# Mutating a minibinder against a fungal RRM domain

The target was an RRM domain-containing protein from Basidiomycota.

Target sequence: MPDKYQPPNKILFIQNLPENAGKDALEVLFKQYPNLVEVRTIPGRSNTTFVEYVDATSSGVAKDALHNYKFDGKHKIKVTFAKQ

Starting binder: ETLASALLRALRNPRTRREALELIEEMRRLRASAGPIASPLVQQFTDTLLYFVNADDEELEEEEDDDDAAARARRRARRAFRRYRRRMRRLIAQ

This is the structural model for those sequences.
């Protein structure tokens, strides 16, 4: 089933992260796709992160590539455009 | 009720959600002009609020069963959001 539509956004909302997915590991993962600006962790919410690219085209490439990626080999991460 | 659950409940109200999105945009503009001390604080508050906007459909599981309790909960939630907004603006103004 398709996820609820969100319009393209340069900022991605990442969910369902394992506890050991630190900022450095996420930067390595998302840096594989062009034009990464930054990974921003959320205090107190270690299972979620925002990832920003230069523009929505760049973030869309990363979203399409990394949605449902198994960071820990078990749980699929959720990658969506952040609501604006 | 925790601050997080109050904010999630507040964001179910369309008017409050619109106000929250407007606040996020305001904070993004302030980050662009903020100095090196204020910019991380602005970013942290912006991302915290953006998190609640993005997560509101998934974290709030309890619902109120009667109209009076629901109305009180909505009022508490709106007050919590406005207190959070005021606090964020005060910290940025320092």
């Amino acid at each position: 089933m398709p996820d609820k539509y969100q319009p393209p956004n340069k900022i991605l909302f990442i969910q369902n992260l394992p506890e050991n997915a630190g900022k450095d590991a996420l930067e390595v993962l998302f840096k594989q796709y062009p034009n990464l600006v930054e990974v921003r962790t959320i205090p107190g919410r270690s299972n979620t992160t925002f990832v920003e690219y230069v523009d929505a085209t760049s973030s869309g490439v990363a979203k399409d590539a990394l949605h449902n990626y198994k960071f820990d080999g078990k749980h699929k991460i959720k990658v969506t455009f952040a609501k604006q | 009720e925790t601050l997080a659950s109050a904010l999630l409940r507040a964001l179910r109200n369309p008017r409050t959600r619109r106000e929250a999105l407007e606040l996020i945009e305001e904070m993004r503009r302030l980050r662009a002009s903020a100095g090196p001390i204020a910019s991380p604080l602005v970013q942290q508050f912006t991302d915290t609020l953006l998190y609640f906007v993005n997560a509101d459909d998934e974290e709030l599981e309890e619902e109120e069963d009667d109209d009076d309790a629901a109305a009180r909960a909505r009022r508490r939630a709106r007050r919590a959001f406005r207190r959070y907004r005021r606090r964020m603006r005060r910290l940025i103004a320092q």

All structures and effects on binding described here were predicted by computer, not measured at the bench.

1. The first mutation, L50Q, replaced a leucine in the binder's helix 3 that rested against target F50. Computationally, the mutant bound more favorably than the starting design, and it became the template. The glutamine still met target F50, but also reached A82 and hydrogen-bonded to the K83 backbone, probably adding a polar anchor at little cost in packing.

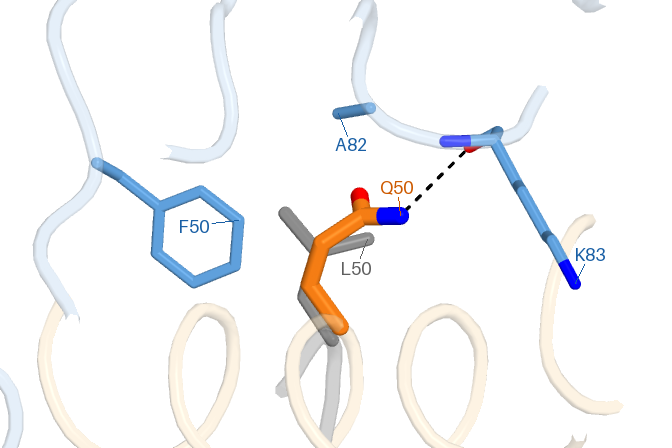
L50Q beside target F50, A82 and K83, with the old side chain gray, the new one orange and target residues blue. Throughout, dashed lines are the polar contacts of just the one model drawn; some don't hold up in repeat predictions, and the text doesn't count them.

2. D47N and D57N neutralized two aspartates: D47 lay against target F50 and formed a salt bridge with R40, while D57, in the loop after helix 3, paired with target K83. Benchmarked against the template, the variant ranked far lower for predicted binding and was dropped. It could not be placed reliably on the target, perhaps because amides cannot replace those charge pairs.

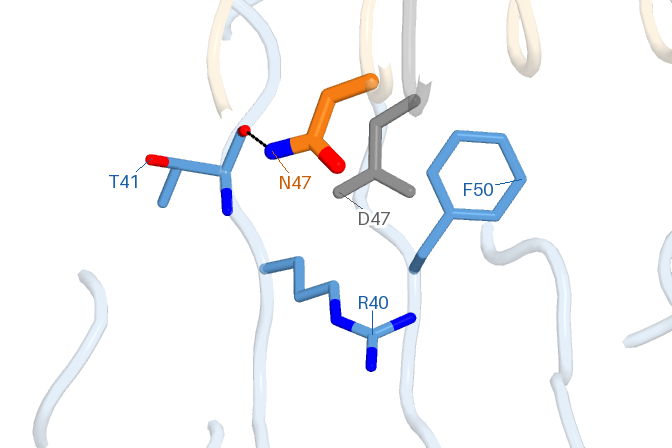
D47N with target R40, T41 and F50.

3. This step combined A4P, at a helix 1 residue that grazed target R45, with D47Y and D57W at the partners of target R40 and K83. Modeling suggested that the binder lost much of its affinity. No dependable complex emerged. Losing both carboxylates could explain this, although the aromatic bulk or a proline within a helix may have contributed.

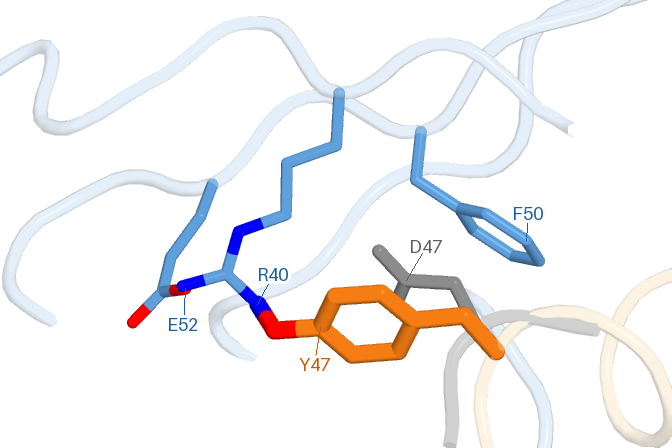
D47Y with target R40, F50 and E52.

4. T48V in helix 3 and A71E in helix 4 changed residues with no persistent target contact. Predicted recognition of the target improved over the template, and both were carried forward. V48 now sat against target P43, whereas E71 stayed out of contact; binder L21 also reached target K83, and binder Q43 hydrogen-bonded to target E38. Valine meeting the nonpolar proline ring is a plausible cause, but neither mutation was tried alone.

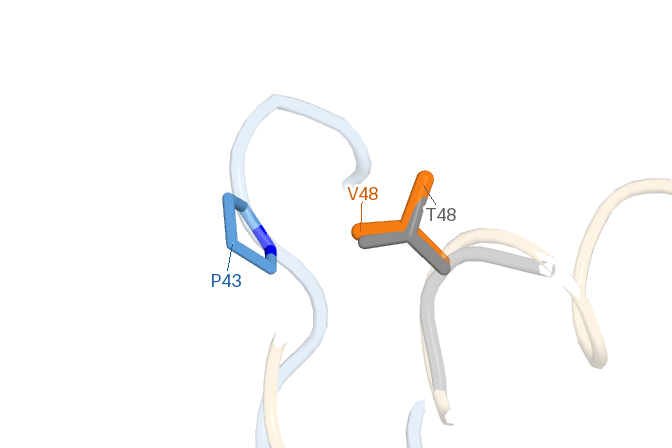
T48V with target P43.

5. E58P and E59K altered the binder's acidic loop, where E58 formed a salt bridge with target K78 and E59 had no regular partner. Computationally, this binder bound far less favorably than the template, which was kept. Its position was uncertain. A stiffer, less negative loop may be a poor match for the basic target surface nearby.

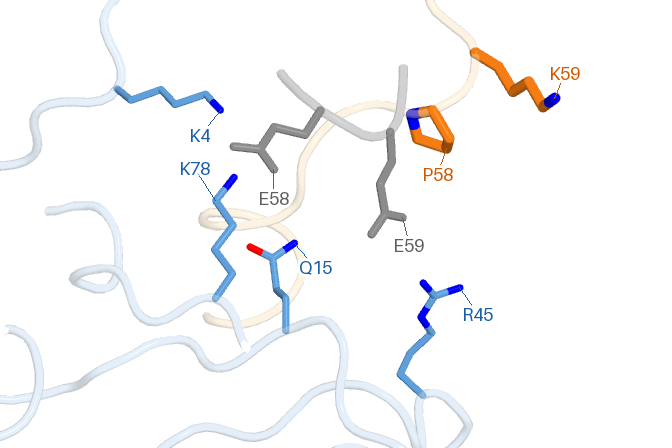
E58P and E59K overlaid on the template's pose, with target K4, Q15, R45 and K78.

6. Next came L21M, Q43R and V48M. L21 had touched target K83 and Q84, Q43 had met target E38 and R40, and V48 had contacted target P43. Against the template, the variant ranked far lower for predicted binding and was discarded. R43 formed a salt bridge with target E38 but sat close to the like-charged R40. M21 kept only target Q84, and M48 shifted to target I42. Repulsion and disturbed packing may together have outweighed the new bridge.

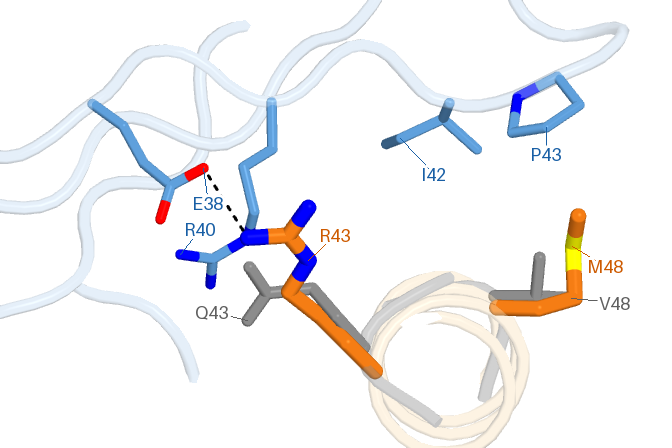
Q43R and V48M with target E38, R40, I42 and P43.

7. R28L and E59Q replaced a helix 2 arginine, which leaned on target I11 near R40, and the unpartnered loop glutamate. Modeling suggested a large loss of affinity, so the template stood. No trustworthy arrangement was found. Any relief from repulsion by target R40 was apparently outweighed, perhaps by losing the arginine's reach or the loop's charge.

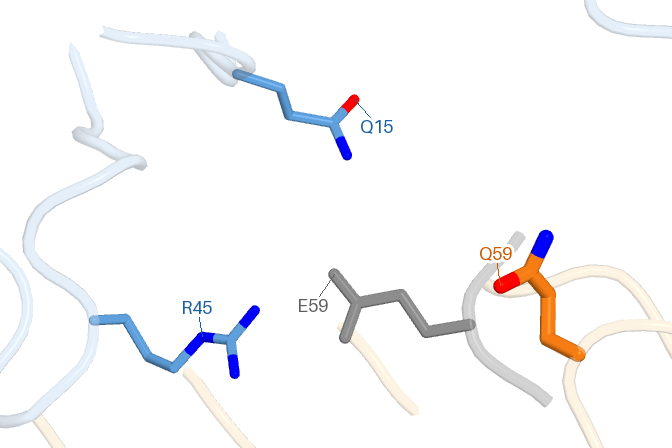
E59Q overlaid on the template's pose, with target Q15 and R45.

8. V48A, V53I and D57N were tried together; V48 had touched target P43, while V53 and D57 met target K83 through packing and a salt bridge, respectively. Predicted recognition was much poorer than in the template, and none was kept. I53 preserved its contact, but A48 and N57 lost theirs, making those two the likelier causes.

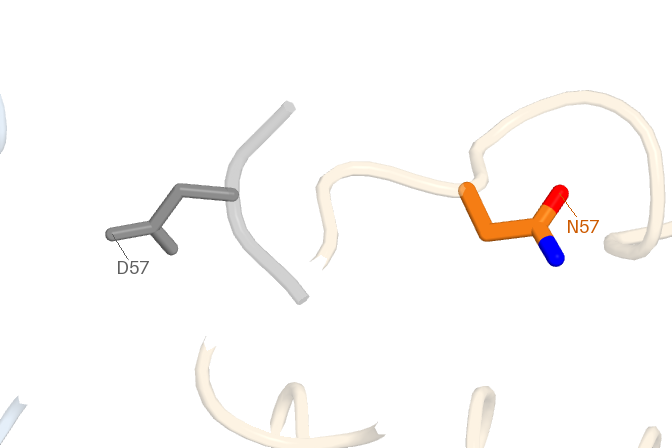
D57N, with the template overlaid on the variant's pose and no target residue near enough to show.

9. R28F, paired again with E59Q in the loop, put an aromatic ring where the arginine had met target I11. Computationally, the variant bound far less favorably than the template and was set aside, with no clear binding mode. Since steps 7 and 9 shared E59Q, neither loss can be pinned on a hydrophobic residue at position 28.

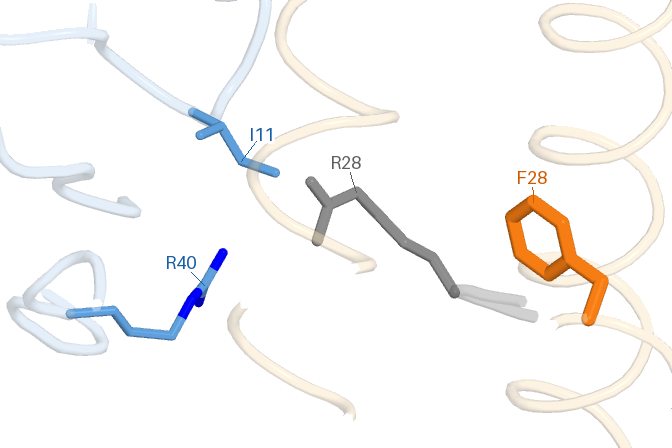
R28F overlaid on the template's pose, with target I11 and R40.

10. This step made Q43K, Q44W and D56A. Q43 had contacted target E38 and R40, Q44 lay on target P43, and D56 only brushed target K83. The variant ranked far below the template for predicted binding and was rejected. Its placement was unresolved, though a lysine near target R40 and a bulky indole at target P43 are both plausible liabilities.

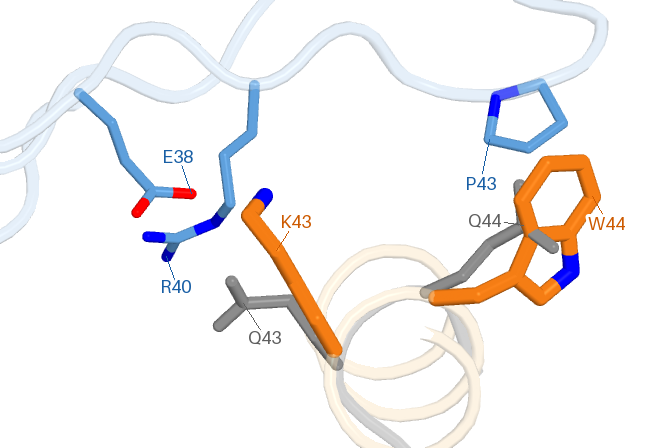
Q44W and Q43K overlaid on the template's pose, with target E38, R40 and P43.

11. L21M, at the leucine against target K83 and Q84, was combined with E71R, away from the interface. Modeling suggested that affinity fell sharply, leaving the template unchanged. As in step 6, methionine held target Q84 but lost K83. Branched leucine may fit this spot better, although an indirect effect of the charge reversal cannot be excluded.

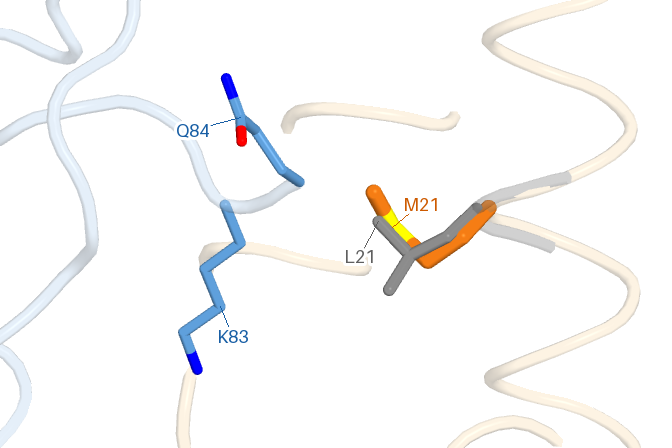
L21M with target K83 and Q84.

12. Y51L, E58D and E59D shortened three side chains. Y51 had nestled among target F13, I42, R45, T48 and F50, hydrogen-bonding to R45; E58 paired with target K78, and E59 was free. Predicted recognition was poorer than in the template, which stayed. Leucine retained most of the packing but lost target T48 and the hydrogen bond, and D58 no longer reached target K78. The surviving hydrophobic contacts may have limited the damage.

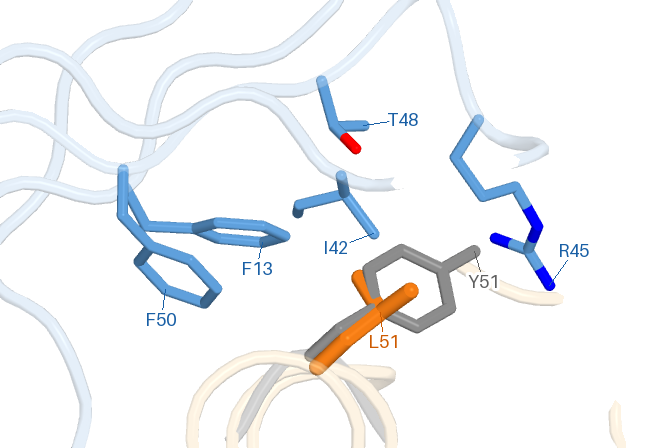
Y51L with target F13, I42, R45, T48 and F50.

13. D47T, Q50S and Y51R rebuilt the face of helix 3 that covered target F50 and reached out to R40, K83 and F13. Computationally, this binder bound much less favorably than the template and was abandoned. No reliable complex was obtained. Removing a salt bridge, shortening a hydrogen-bonding side chain and putting charge on a hydrophobic patch could each have hurt.

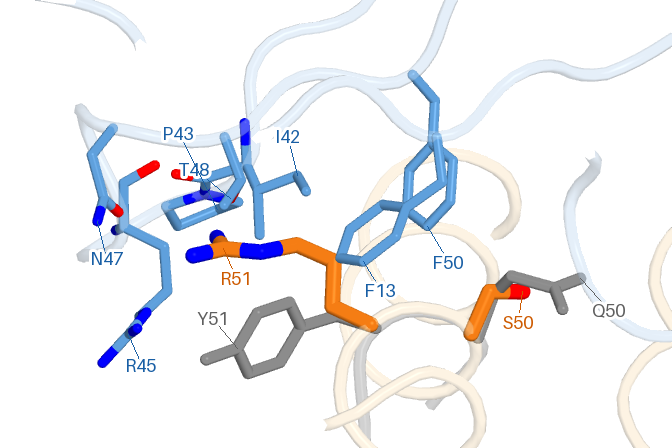
Y51R and Q50S overlaid on the template's pose, with target residues including F13, I42, R45 and F50.

14. Q50D and N54D replaced two amides that hydrogen-bonded to the target's K83 backbone while resting on its F50 and F13, respectively. Benchmarked against the template, the variant ranked far lower for predicted binding and was dropped. The geometry was uncertain, but carboxylates are costly to bury beside aromatic rings and cannot donate hydrogen bonds, which may explain the result.

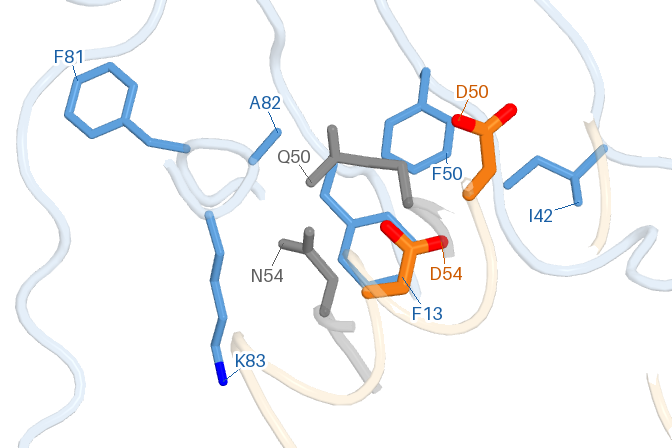
N54D and Q50D overlaid on the template's pose, with target residues including F13, F50, A82 and K83.

15. N54R and D56E lengthened an asparagine tucked against target F13, A82 and K83 and an aspartate that skimmed that same lysine. Modeling suggested a steep loss of affinity, and neither was retained. The binder found no convincing position, possibly because arginine was too long for the asparagine's niche and brought positive charge toward target K83.

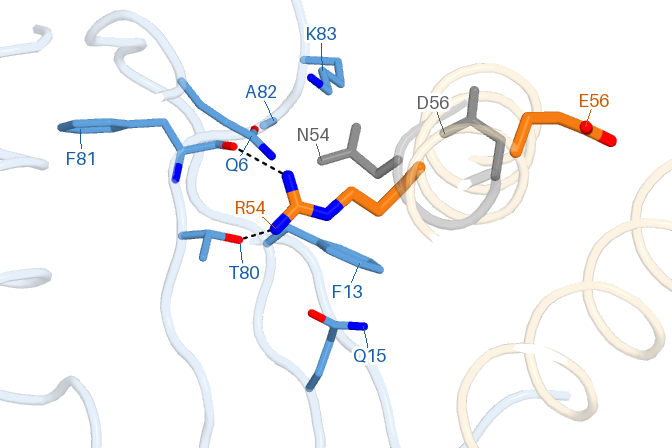
N54R and D56E with target residues including F13, A82 and K83.

16. L21F and D47Q changed the leucine on target K83 and Q84 and the aspartate on target R40 and F50. Predicted recognition was far poorer, so the template remained. The new contacts could not be assigned with confidence. Loss of the bridge to target R40 was again a suspect, though phenylalanine might also have crowded the target's C-terminal end.

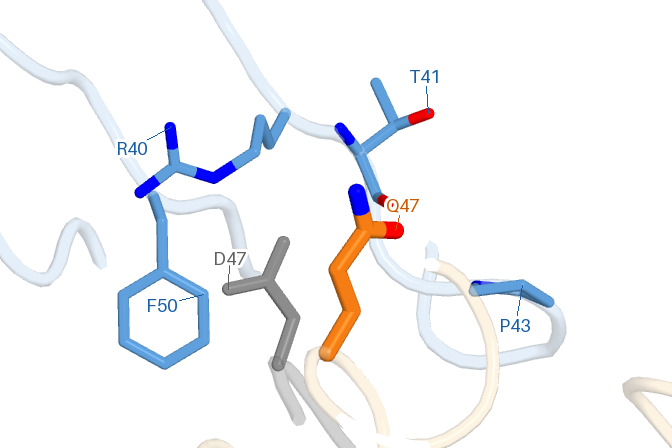
D47Q with target R40, T41, P43 and F50.

17. P14R, E19R and A32R put arginines at helix 2 positions that had no lasting target contact. Computationally, this binder bound more favorably than the template and replaced it. R14 and R19 stayed clear of the target, R32 came near the like-charged target K10, and binder Q43 lost its hydrogen bond to target E38. These contacts do not explain the gain.

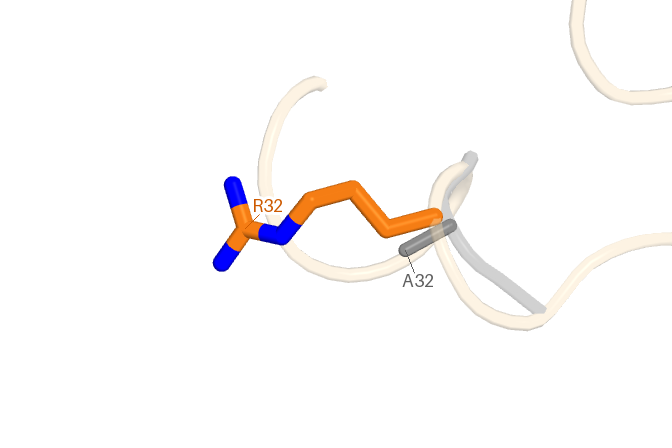
A32R, with no target residue near enough to show.

18. D47I, A55I and D56F added hydrophobic bulk. D47 had bridged to target R40, A55 grazed target F13, and D56 now had no partner. The variant ranked far below the new template for predicted binding and was discarded. I47 lay against target R40, I42 and F50, I55 met target F13, and F56 made a backbone hydrogen bond to target K83. The added contacts apparently could not repay the lost salt bridge and negative charge.

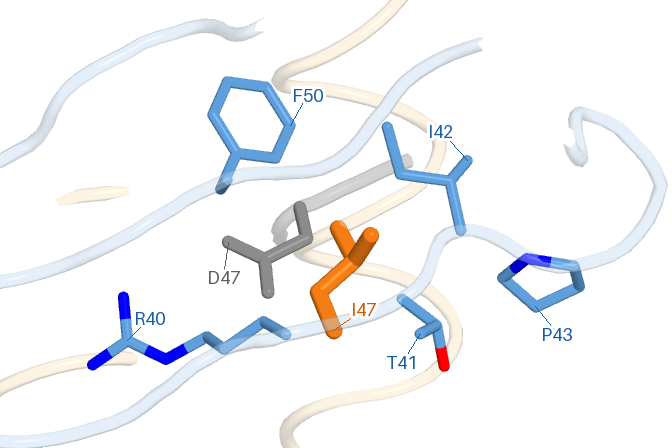
D47I with target residues including R40, I42 and F50.

19. Q50A and D56H changed the glutamine contacting target F50, A82 and K83 and the unpartnered loop aspartate. Modeling suggested that the binder lost much of its affinity, and the template was kept. A50 touched only target F50, H56 made no stable contact, and binder Y51 slipped off target F50. Together with step 1, this suggested that the glutamine's reach and hydrogen bond mattered.

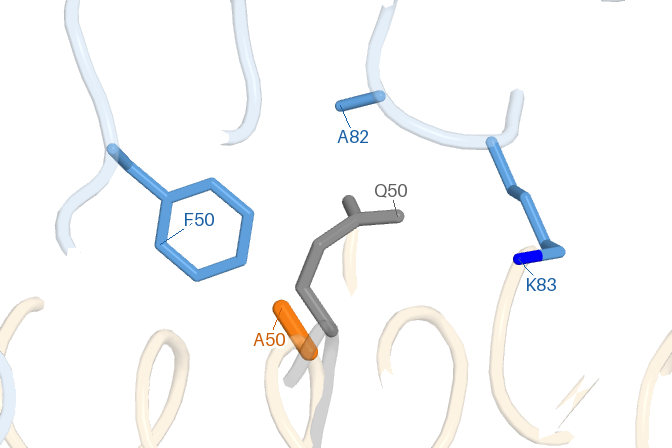
Q50A with target F50, A82 and K83.

The best design came from step 17 and carried P14R, E19R, A32R, T48V, L50Q and A71E. It ranked far above the starting binder for predicted binding, with a confidently modeled interface.

Final binder: ETLASALLRALRNRRTRRRALELIEEMRRLRRSAGPIASPLVQQFTDVLQYFVNADDEELEEEEDDDDAAERARRRARRAFRRYRRRMRRLIAQ

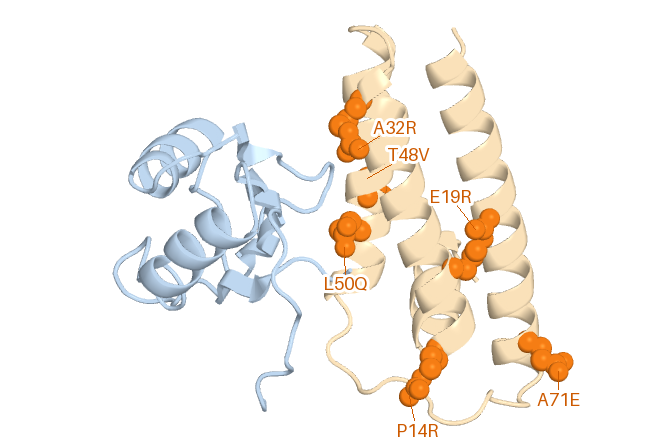
The final complex, with the target pale blue, the binder pale orange and side chains that differ from the start as orange spheres.

The predictions favor a binder that lays helix 3 across the target's strand residues F13 and F50 and secures it with polar contacts. They favor aspartate at binder position 47 to pair with target R40, and neutral amides at 50 and 54 to hydrogen-bond to the target's K83 backbone. Tyrosine at 51 suits the patch around target F13, I42 and F50. At the rim, binder L21 and V53 meet target K83, binder R28 meets target I11, and binder Q44 meets target P43. Valine at 48 may help, although its contact did not persist in the final model.

The predictions argue against trading binder D47 for a neutral residue, putting charge at 50, 51 or 54, shortening Q50, replacing L21, or stripping acids from the loop after helix 3. Only L50Q was tested alone, so the other preferences are inferences from mutations made in combination.